# A minibinder for the TNT 1-94 Pol polyprotein

The starting design was a 69-residue minibinder that laid its first helix and the preceding loop against a largely helical patch of its target. That target was the retrovirus-related Pol polyprotein from transposon TNT 1-94, of which the sequence below may be a single domain.

Target: MKVIFRFQDVVEILNNGVSELETNATEVQKTAYKDQRKKDGKTLFLIHQCVNSDVFEKIIEEETAKGAWEKLKNLYGGDEKLKKVKLQTLMKQYEMLQMKEDESIDAYFSRIVTLTNQKKACGESVTDLQKIEKVLRSLTLDFDYIVVTIEESKTLSKMKLEELQVSLEAHEMRLKQRNSEREKVAEQALQSRFSKKAGKEKSKQRKNLASDEVKQEH

Starting design: SSFIMEFNLEVLREKGGEMAGLVLLMLLNFLDPDDEDSIRLLNEVIQAIDEGDVEKMVEAIQEYIEKNQ

Folding the sequences together gives this model.
Amino acid sequence: MKVIFRFQDVVEILNNGVSELETNATEVQKTAYKDQRKKDGKTLFLIHQCVNSDVFEKIIEEETAKGAWEKLKNLYGGDEKLKKVKLQTLMKQYEMLQMKEDESIDAYFSRIVTLTNQKKACGESVTDLQKIEKVLRSLTLDFDYIVVTIEESKTLSKMKLEELQVSLEAHEMRLKQRNSEREKVAEQALQSRFSKKAGKEKSKQRKNLASDEVKQEH
Amino acid sequence: SSFIMEFNLEVLREKGGEMAGLVLLMLLNFLDPDDEDSIRLLNEVIQAIDEGDVEKMVEAIQEYIEKNQ
């Protein structure tokens, strides 16, 4: 006997999705959660059955009925001409995206994720491999060595974007530590030079170093 | 580029009763409300669902597709 799926049940799951179950959930909340998950699985199955193979391939990656439905609305709903124009603008912005000199790795990755989510909303998905390749060609010069190392030592097609971010952040921390140590070494060398020549040369160097001594004072 | 062309009519004939609500939602979201053929299709599908007549629903969709190819 077929289970009849009510129109209202489909509308509810497509609009609201499945609520997260809290650790302190009541028995009523647990029962509602199980019912929502069941409706979600049935609705997703029905979406897959309703569409031909071309559409199915576009939505198969979506794990929830709401996710698949939102993908369909993005692909076929609304003003397709406006979405196409917006996508062309987003594609130009993505191609021009580069890490700025004063930008952190975290900030740059956030810009990439934001832009690719906007492209996805307009119907164009960007794979992790495509994002990794974009990042590796668009970092500042401080990362040239680690980029070469990653490209020579890793299978990029098996890499996750999060793994790349962790590696680049670790390198960023080392660059900060090395710069801090070089500043300490330069200060020690300058102080040793002043100690050796404190006599008559100190009065000449005071004119030349007046601005530097202001910066060196704590 | 109309989504209505992308329905799996064979599956709808076989299992359309389970999918009637979803089919209606798809029509409401993807049909052009300013098009007389689209309004006619929507009304025919609503009537078929109310009558529980899956064959009538699929025939209405198929006729729309054939007219608007």
């Amino acid at each position: 006997m077929k289970v009849i799926f009510r129109f209202q049940d489909v509308v509810e799951i497509l609009n609201n999705g499945v609520s997260e179950l809290e650790t302190n959930a009541t028995e009523v909340q647990k029962t509602a959660y199980k019912d929502q998950r069941k409706k979600d699985g049935k609705t997703l199955f029905l979406i897959h059955q309703c569409v031909n193979s071309d559409v199915f391939e576009k939505i198969i990656e979506e794990e929830t009925a709401k996710g698949a439905w939102e993908k369909l609305k993005n692909l076929y709903g609304g003003d397709e001409k406006l979405k196409k124009v917006k996508l062309q603008t987003l594609m130009k912005q993505y191609e021009m995206l580069q890490m700025k000199e004063d930008e952190s790795i975290d900030a740059y990755f956030s810009r990439i994720v934001t832009l690719t989510n906007q492209k996805k909303a307009c119907g164009e998905s960007v794979t992790d491999l495509q994002k990794i390749e974009k990042v590796l060609r668009s970092l500042t010069l401080d990362f040239d060595y680690i980029v070469v190392t990653i490209e020579e030592s890793k299978t990029l097609s098996k890499m996750k974007l999060e793994e790349l971010q962790v590696s680049l952040e670790a390198h960023e921390m080392r660059l900060k530590q090395r710069n801090s140590e070089r500043e300490k070494v330069a200060e020690q060398a300058l102080q040793s030079r002043f100690s050796k020549k404190a006599g008559k040369e100190k009065s000449k160097q005071r004119k030349n170093l007046a601005s530097d001594e202001v910066k060196q004072e704590h | 580029s109309s989504f209505i062309m992308e329905f799996n009519l064979e599956v709808l004939r076989e299992k359309g009763g389970e999918m009637a609500g979803l089919v209606l939602l798809m029509l409401l979201n993807f049909l052009d409300p300013d098009d007389e053929d689209s309004i006619r299709l929507l009304n025919e599908v609503i009537q078929a669902i109310d009558e529980g007549d899956v064959e009538k629903m699929v025939e209405a969709i198929q006729e729309y597709i054939e007219k608007n190819q």

In the binder's loop, Phe3 rested on target Val51 and Tyr76, while Glu6 and Asn8 formed backbone hydrogen bonds with target Asn52 and Cys50, respectively. Along the binder's helix, Met19, Leu22, Leu25, Met26 and Phe30 covered a mostly nonpolar surface that included target Phe7, Leu46, Cys50 and Trp69.

All structures, gains and losses described here were computed, not measured. Each mutant was compared with the parent sequence, meaning the best design up to that point.

## The first helix and the loop before it

The L22P mutant showed far poorer predicted binding. Binder Leu22 had lain against target Leu46, Ile47 and Cys50, and with proline no reliable complex emerged. Proline lacks the backbone NH that a helix uses for hydrogen bonding, so it probably distorted the helix as well as removing packing.

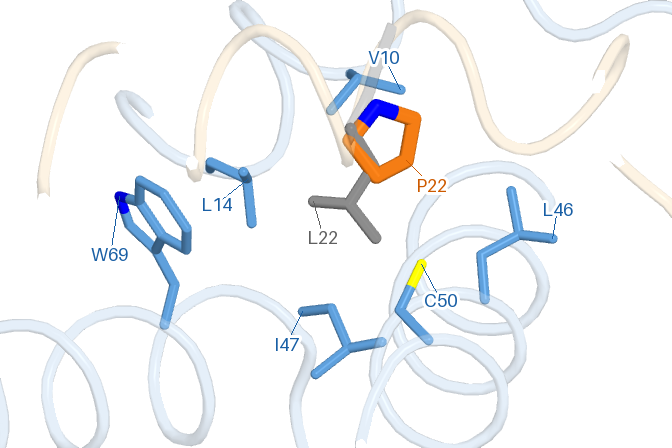
L22P is overlaid on the parent pose near target Leu46, Ile47 and Cys50, with the old side chain gray, the new one orange and target residues blue. The close-ups each come from a single predicted structure, whose polar contacts are dashed; the text counts only contacts that most of the models share.

The binder was next altered by F30H, which greatly loosened its modelled grip. Binder Phe30 had touched target Trp69, Leu72, Lys73, Tyr76 and Gly77, whereas the mutant could not be placed with confidence. Histidine keeps a flat ring, but a smaller, more polar one that presumably suited this greasy site poorly.

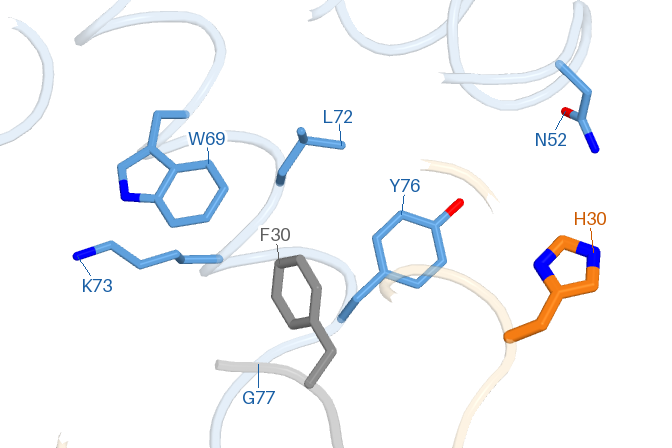
F30H is overlaid on the parent pose beside target Trp69, Leu72 and Tyr76.

Once M5H was made, the predicted interaction was strengthened, and the edit entered the parent sequence. Methionine and histidine at this binder loop position both merely grazed target Asn52, so the contacts did not explain the gain.

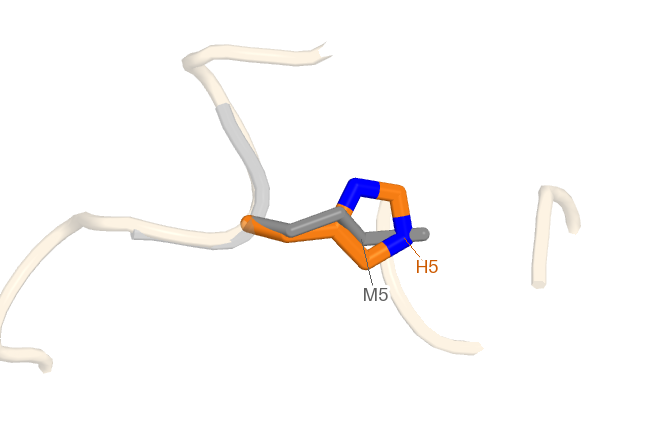
M5H is shown with the old binder laid onto the new pose and no target residue close enough to draw.

The F30N mutant was predicted to bind much more weakly. It had no dependable position on the target. A small, polar amide probably could not replace the broad contact of binder Phe30 with target Trp69 and Tyr76.

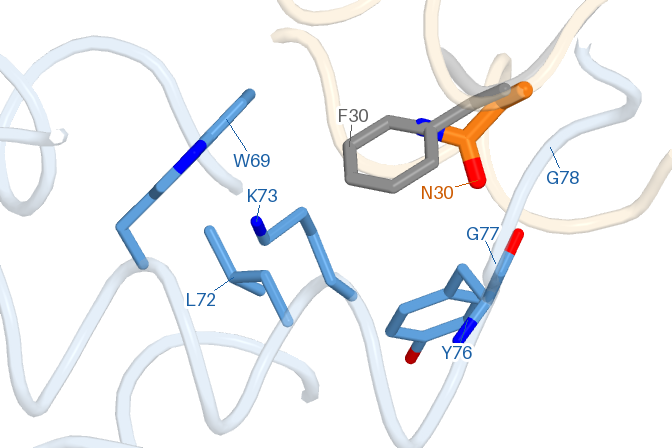
F30N is overlaid on the parent pose near target Trp69, Lys73 and Tyr76.

Altering the binder by F30V sharply loosened its computed grip. Again, no convincing complex formed. Valine is nonpolar, so hydrophobicity alone seemed insufficient at binder position 30. Its short, branched side chain lacks phenylalanine's reach and is also less favorable in a helix.

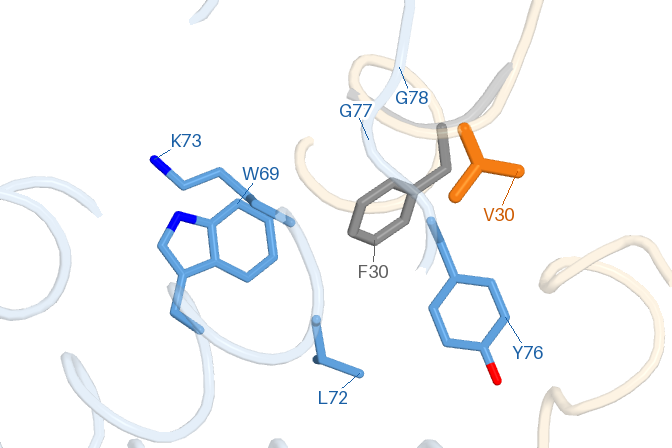
F30V is overlaid on the parent pose near target Trp69, Leu72 and Gly77.

Once M26R was made, the modelled interaction was severely undermined. Binder Met26 had nestled against target Cys50 and Trp69, but the mutant's placement was uncertain. Arginine likely brought a charge to a spot where shedding water would be costly.

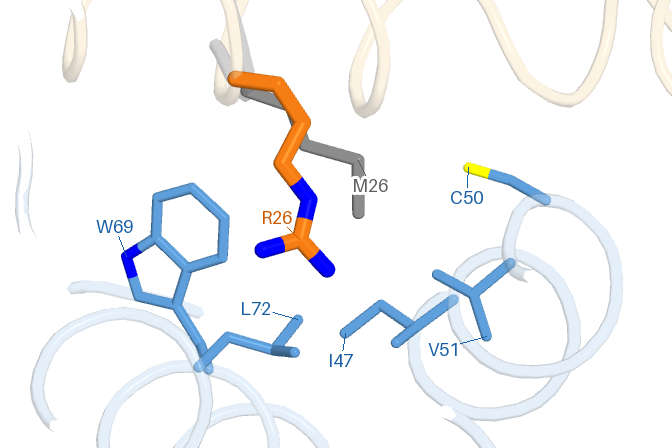
M26R is overlaid on the parent pose among target Ile47, Cys50 and Trp69.

## The loop and the far end of the helix

The F3W mutant showed far poorer computed binding. Binder Phe3 had fitted against target Val51 and Tyr76, and tryptophan left no trustworthy bound arrangement. Its larger double ring may have exceeded the available room.

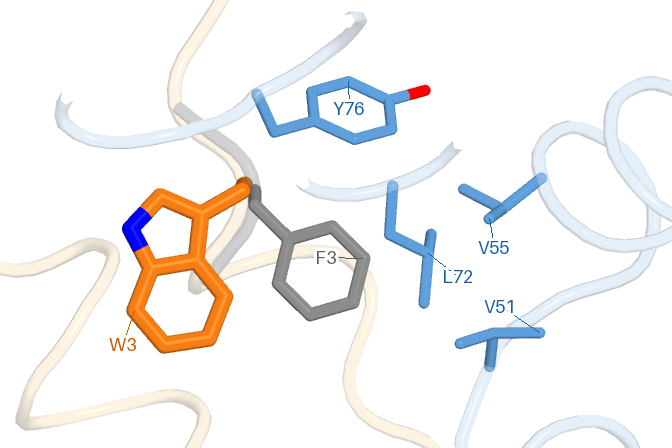
F3W is shown with target Val51, Val55, Leu72 and Tyr76.

The binder was altered by E6Q+N8L+F30N, and its predicted grip became much looser. It sat differently on the target. Binder Gln6 lay on target Phe7, where Glu6 had met Asn52 and Val55. Binder Leu8 lost the backbone bond to target Cys50, and binder Asn30 only brushed target Gln49 and Cys50. F30N had been very damaging alone, so the effects of the loop edits could not be judged.

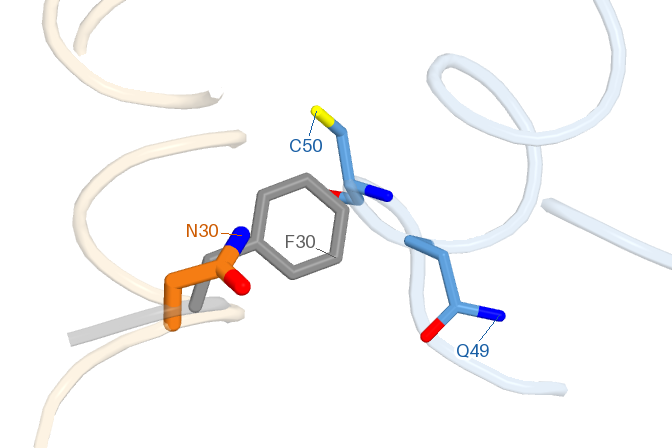
F30N is shown near target Gln49 and Cys50, with the old binder laid onto the new pose.

With L27F+F30I+I49M, the expected interaction was badly undermined. No reliable complex was obtained. Binder Leu27 and Ile49 had made no lasting target contact, which left the loss of the Phe30 ring as the likeliest cause, although the other edits could have disturbed the fold.

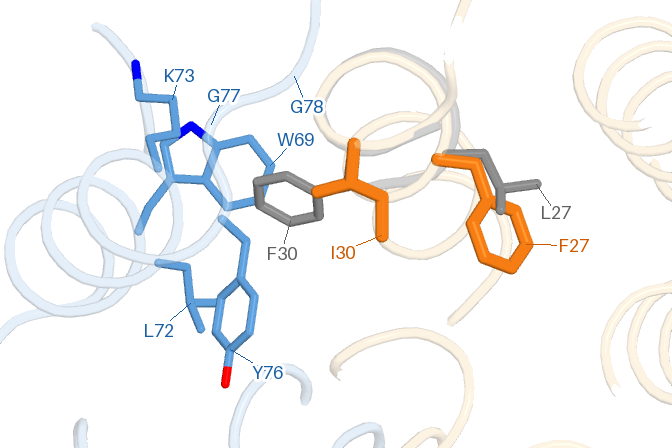
F30I and L27F are overlaid on the parent pose with target Trp69, Leu72 and Tyr76.

## The middle of the helix and its surroundings

The G17E+L25Y+D34R mutant showed better predicted binding and became the parent sequence. Binder Tyr25 kept leucine's contacts with target Phe7, Val11, Leu14 and Trp69, added Val10, and formed a hydrogen bond to Asn15. A ring tipped with a hydroxyl plausibly suited this nonpolar patch with a polar rim.

Binder position 17 stayed clear of the target, and Arg34 gave up the salt bridge from Asp34 to target Lys81. Elsewhere, binder Phe3 reached target Leu72, binder Glu6 gained a backbone hydrogen bond to target Asn52, and binder Glu18 met target Lys42, while binder Leu22 left target Cys50. The three edits came together, so none could be credited alone.

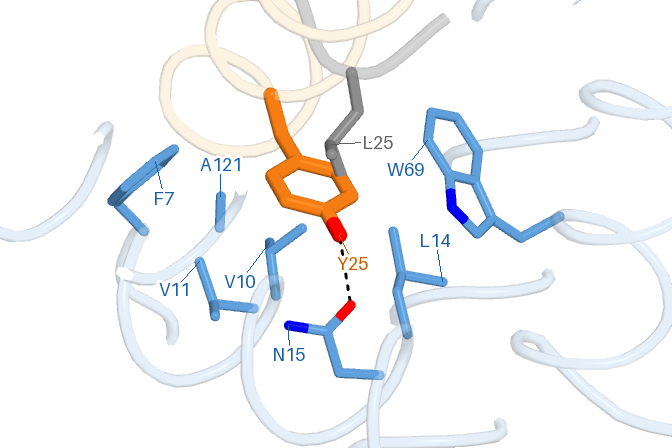
L25Y is shown among target Phe7, Val10, Val11, Leu14, Asn15 and Trp69.

Altering the binder by H5A+L22A+L28K loosened its modelled grip. Binder Leu22 had packed against target Val10, Leu46 and Ile47, but alanine only skimmed the surface. Binder Lys28 kept little of leucine's contact with target Phe7, and position 5 still grazed target Asn52. The binder shifted, parting its Glu18 from target Lys42 and its Met19 from target Leu46. Reduced nonpolar packing was a reasonable explanation.

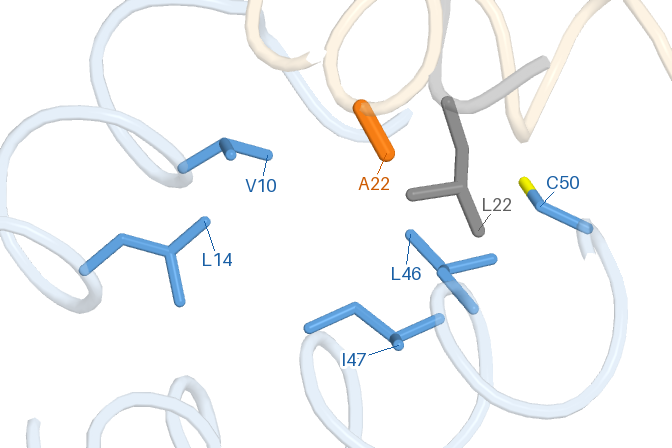
L22A is shown beside target Val10, Leu46, Ile47 and Cys50.

## Around target Tyr76 and Cys50

Once H5F+E6D+F30Y was introduced, the computed interaction was greatly weakened. The binder could not be confidently positioned. Its added hydroxyl at position 30 may have fitted poorly near target Leu72 and Gly77, and the shorter aspartate may have lost the contact of binder Glu6 with target Val55.

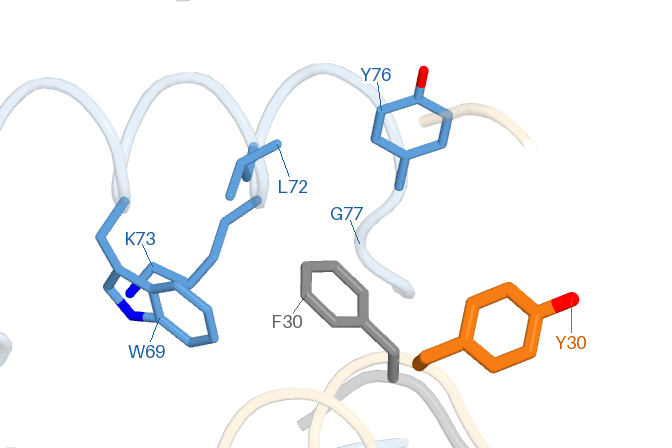
F30Y is overlaid on the parent pose near target Trp69, Leu72, Tyr76 and Gly77.

The F3Y+E6D+N8H mutant showed much poorer predicted binding. The parent loop had engaged target Val51, Val55, Leu72 and Tyr76 and paired with the backbone of target Cys50 and Asn52, but the mutant gave no credible complex. Backbone bonds depend on loop shape, which any of these edits could have changed.

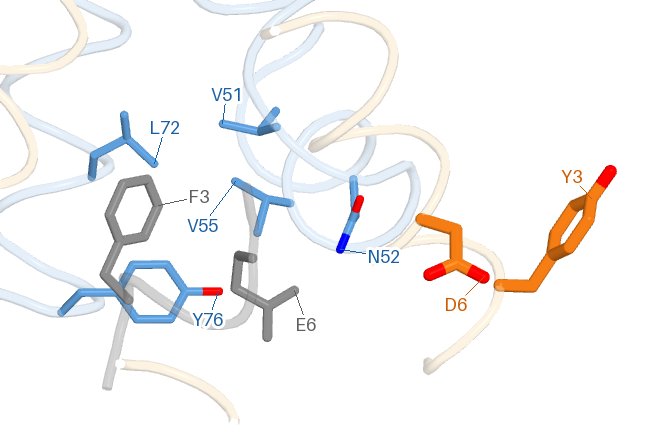
F3Y and E6D are overlaid on the parent pose with target Val51, Asn52, Val55 and Tyr76.

The binder was altered by M19Y, and its expected grip slackened greatly. Binder Met19 had lain across target Leu46, Gln49 and Cys50, whereas the mutant's placement was unresolved. A rigid ring probably could not follow the surface as flexible methionine had.

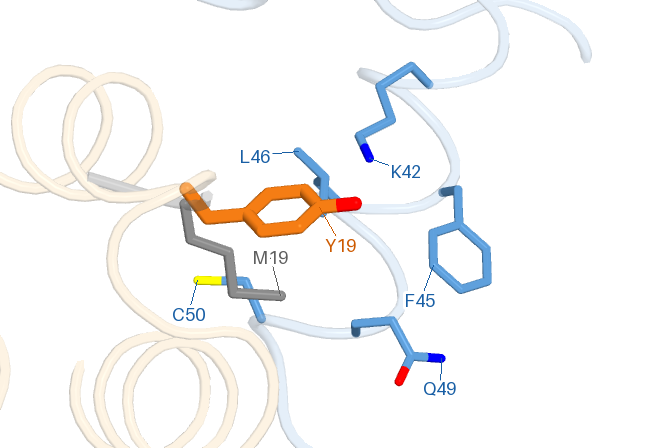
M19Y is overlaid on the parent pose near target Leu46, Gln49 and Cys50.

## The second helix and the patch at target Val10

Once I39D was made, the modelled interaction was strengthened, and the edit was carried forward. Neither residue at this position in the binder's second helix touched the target consistently, so direct contacts offered no explanation.

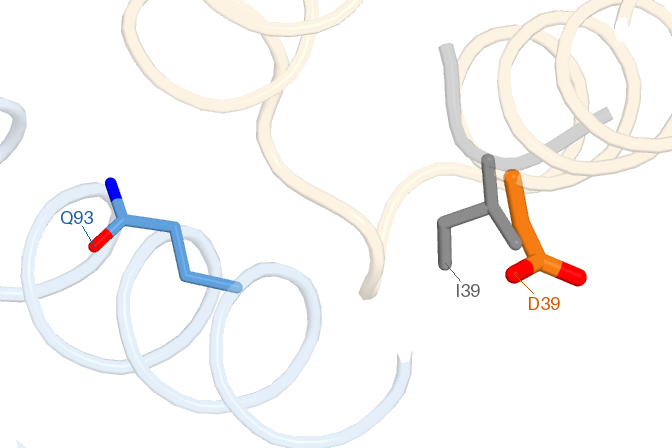
I39D is shown with target Gln93.

The L22W mutant was computed to bind far more poorly. Binder Leu22 had fitted among target Val10, Leu46 and Ile47, and tryptophan yielded no dependable complex. Together with the proline and alanine mutants, this suggested a need for a medium-sized nonpolar residue compatible with a helix.

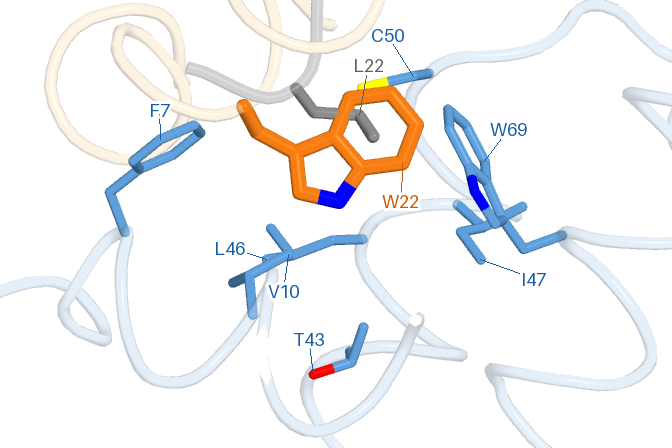
L22W is overlaid on the parent pose among target Val10, Leu46, Ile47 and Trp69.

Altering the binder by G21I loosened its predicted grip. Isoleucine pressed on target Phe7 and Val10, which glycine had scarcely reached, but binder Met19 lost target Gln49 and binder Leu22 lost target Val10. The added bulk may have propped its neighbors away from the surface.

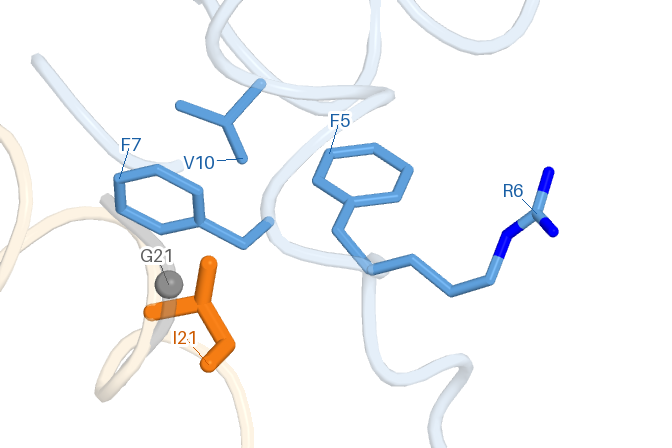
G21I is shown beside target Phe7 and Val10.

## What the target asks of a binder

The best design carried M5H+G17E+L25Y+D34R+I39D. It was predicted to bind far better than the start, and its interface was modelled with confidence.

Final design: SSFIHEFNLEVLREKGEEMAGLVLYMLLNFLDPRDEDSDRLLNEVIQAIDEGDVEKMVEAIQEYIEKNQ

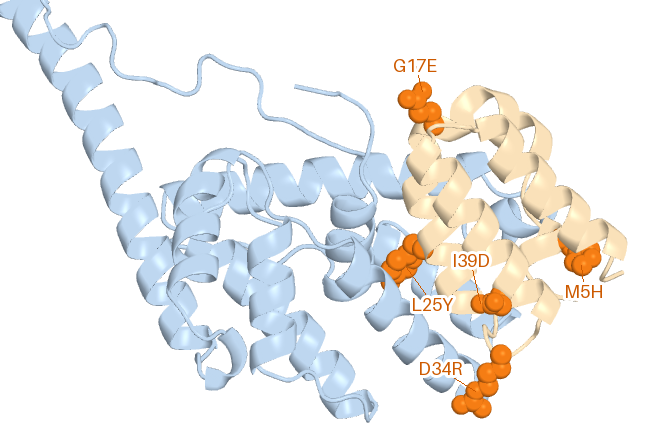
The final complex is shown with the target pale blue, the binder pale orange and side chains that differ from the start as orange spheres.

The predictions favored a closely fitted nonpolar face on the binder's helix: flexible Met19 over target Leu46, medium-sized Leu22 against target Ile47, uncharged Met26 by target Cys50, and Phe30 against target Trp69 and Tyr76. Binder Tyr25, favored as part of a group of edits, combined packing with a hydrogen bond to target Asn15. In the binder's loop, the preferred arrangement kept Phe3 and the backbone pairing of Glu6 and Asn8. Binder His5 and Asp39 helped for reasons the contacts did not reveal.

On the same binder face, the predictions argued against proline at position 22, charge at 26, and extra bulk at 3, 19, 21 or 22. Every mutant that replaced Phe30 fared far worse, which made a plain phenyl ring the favored choice there.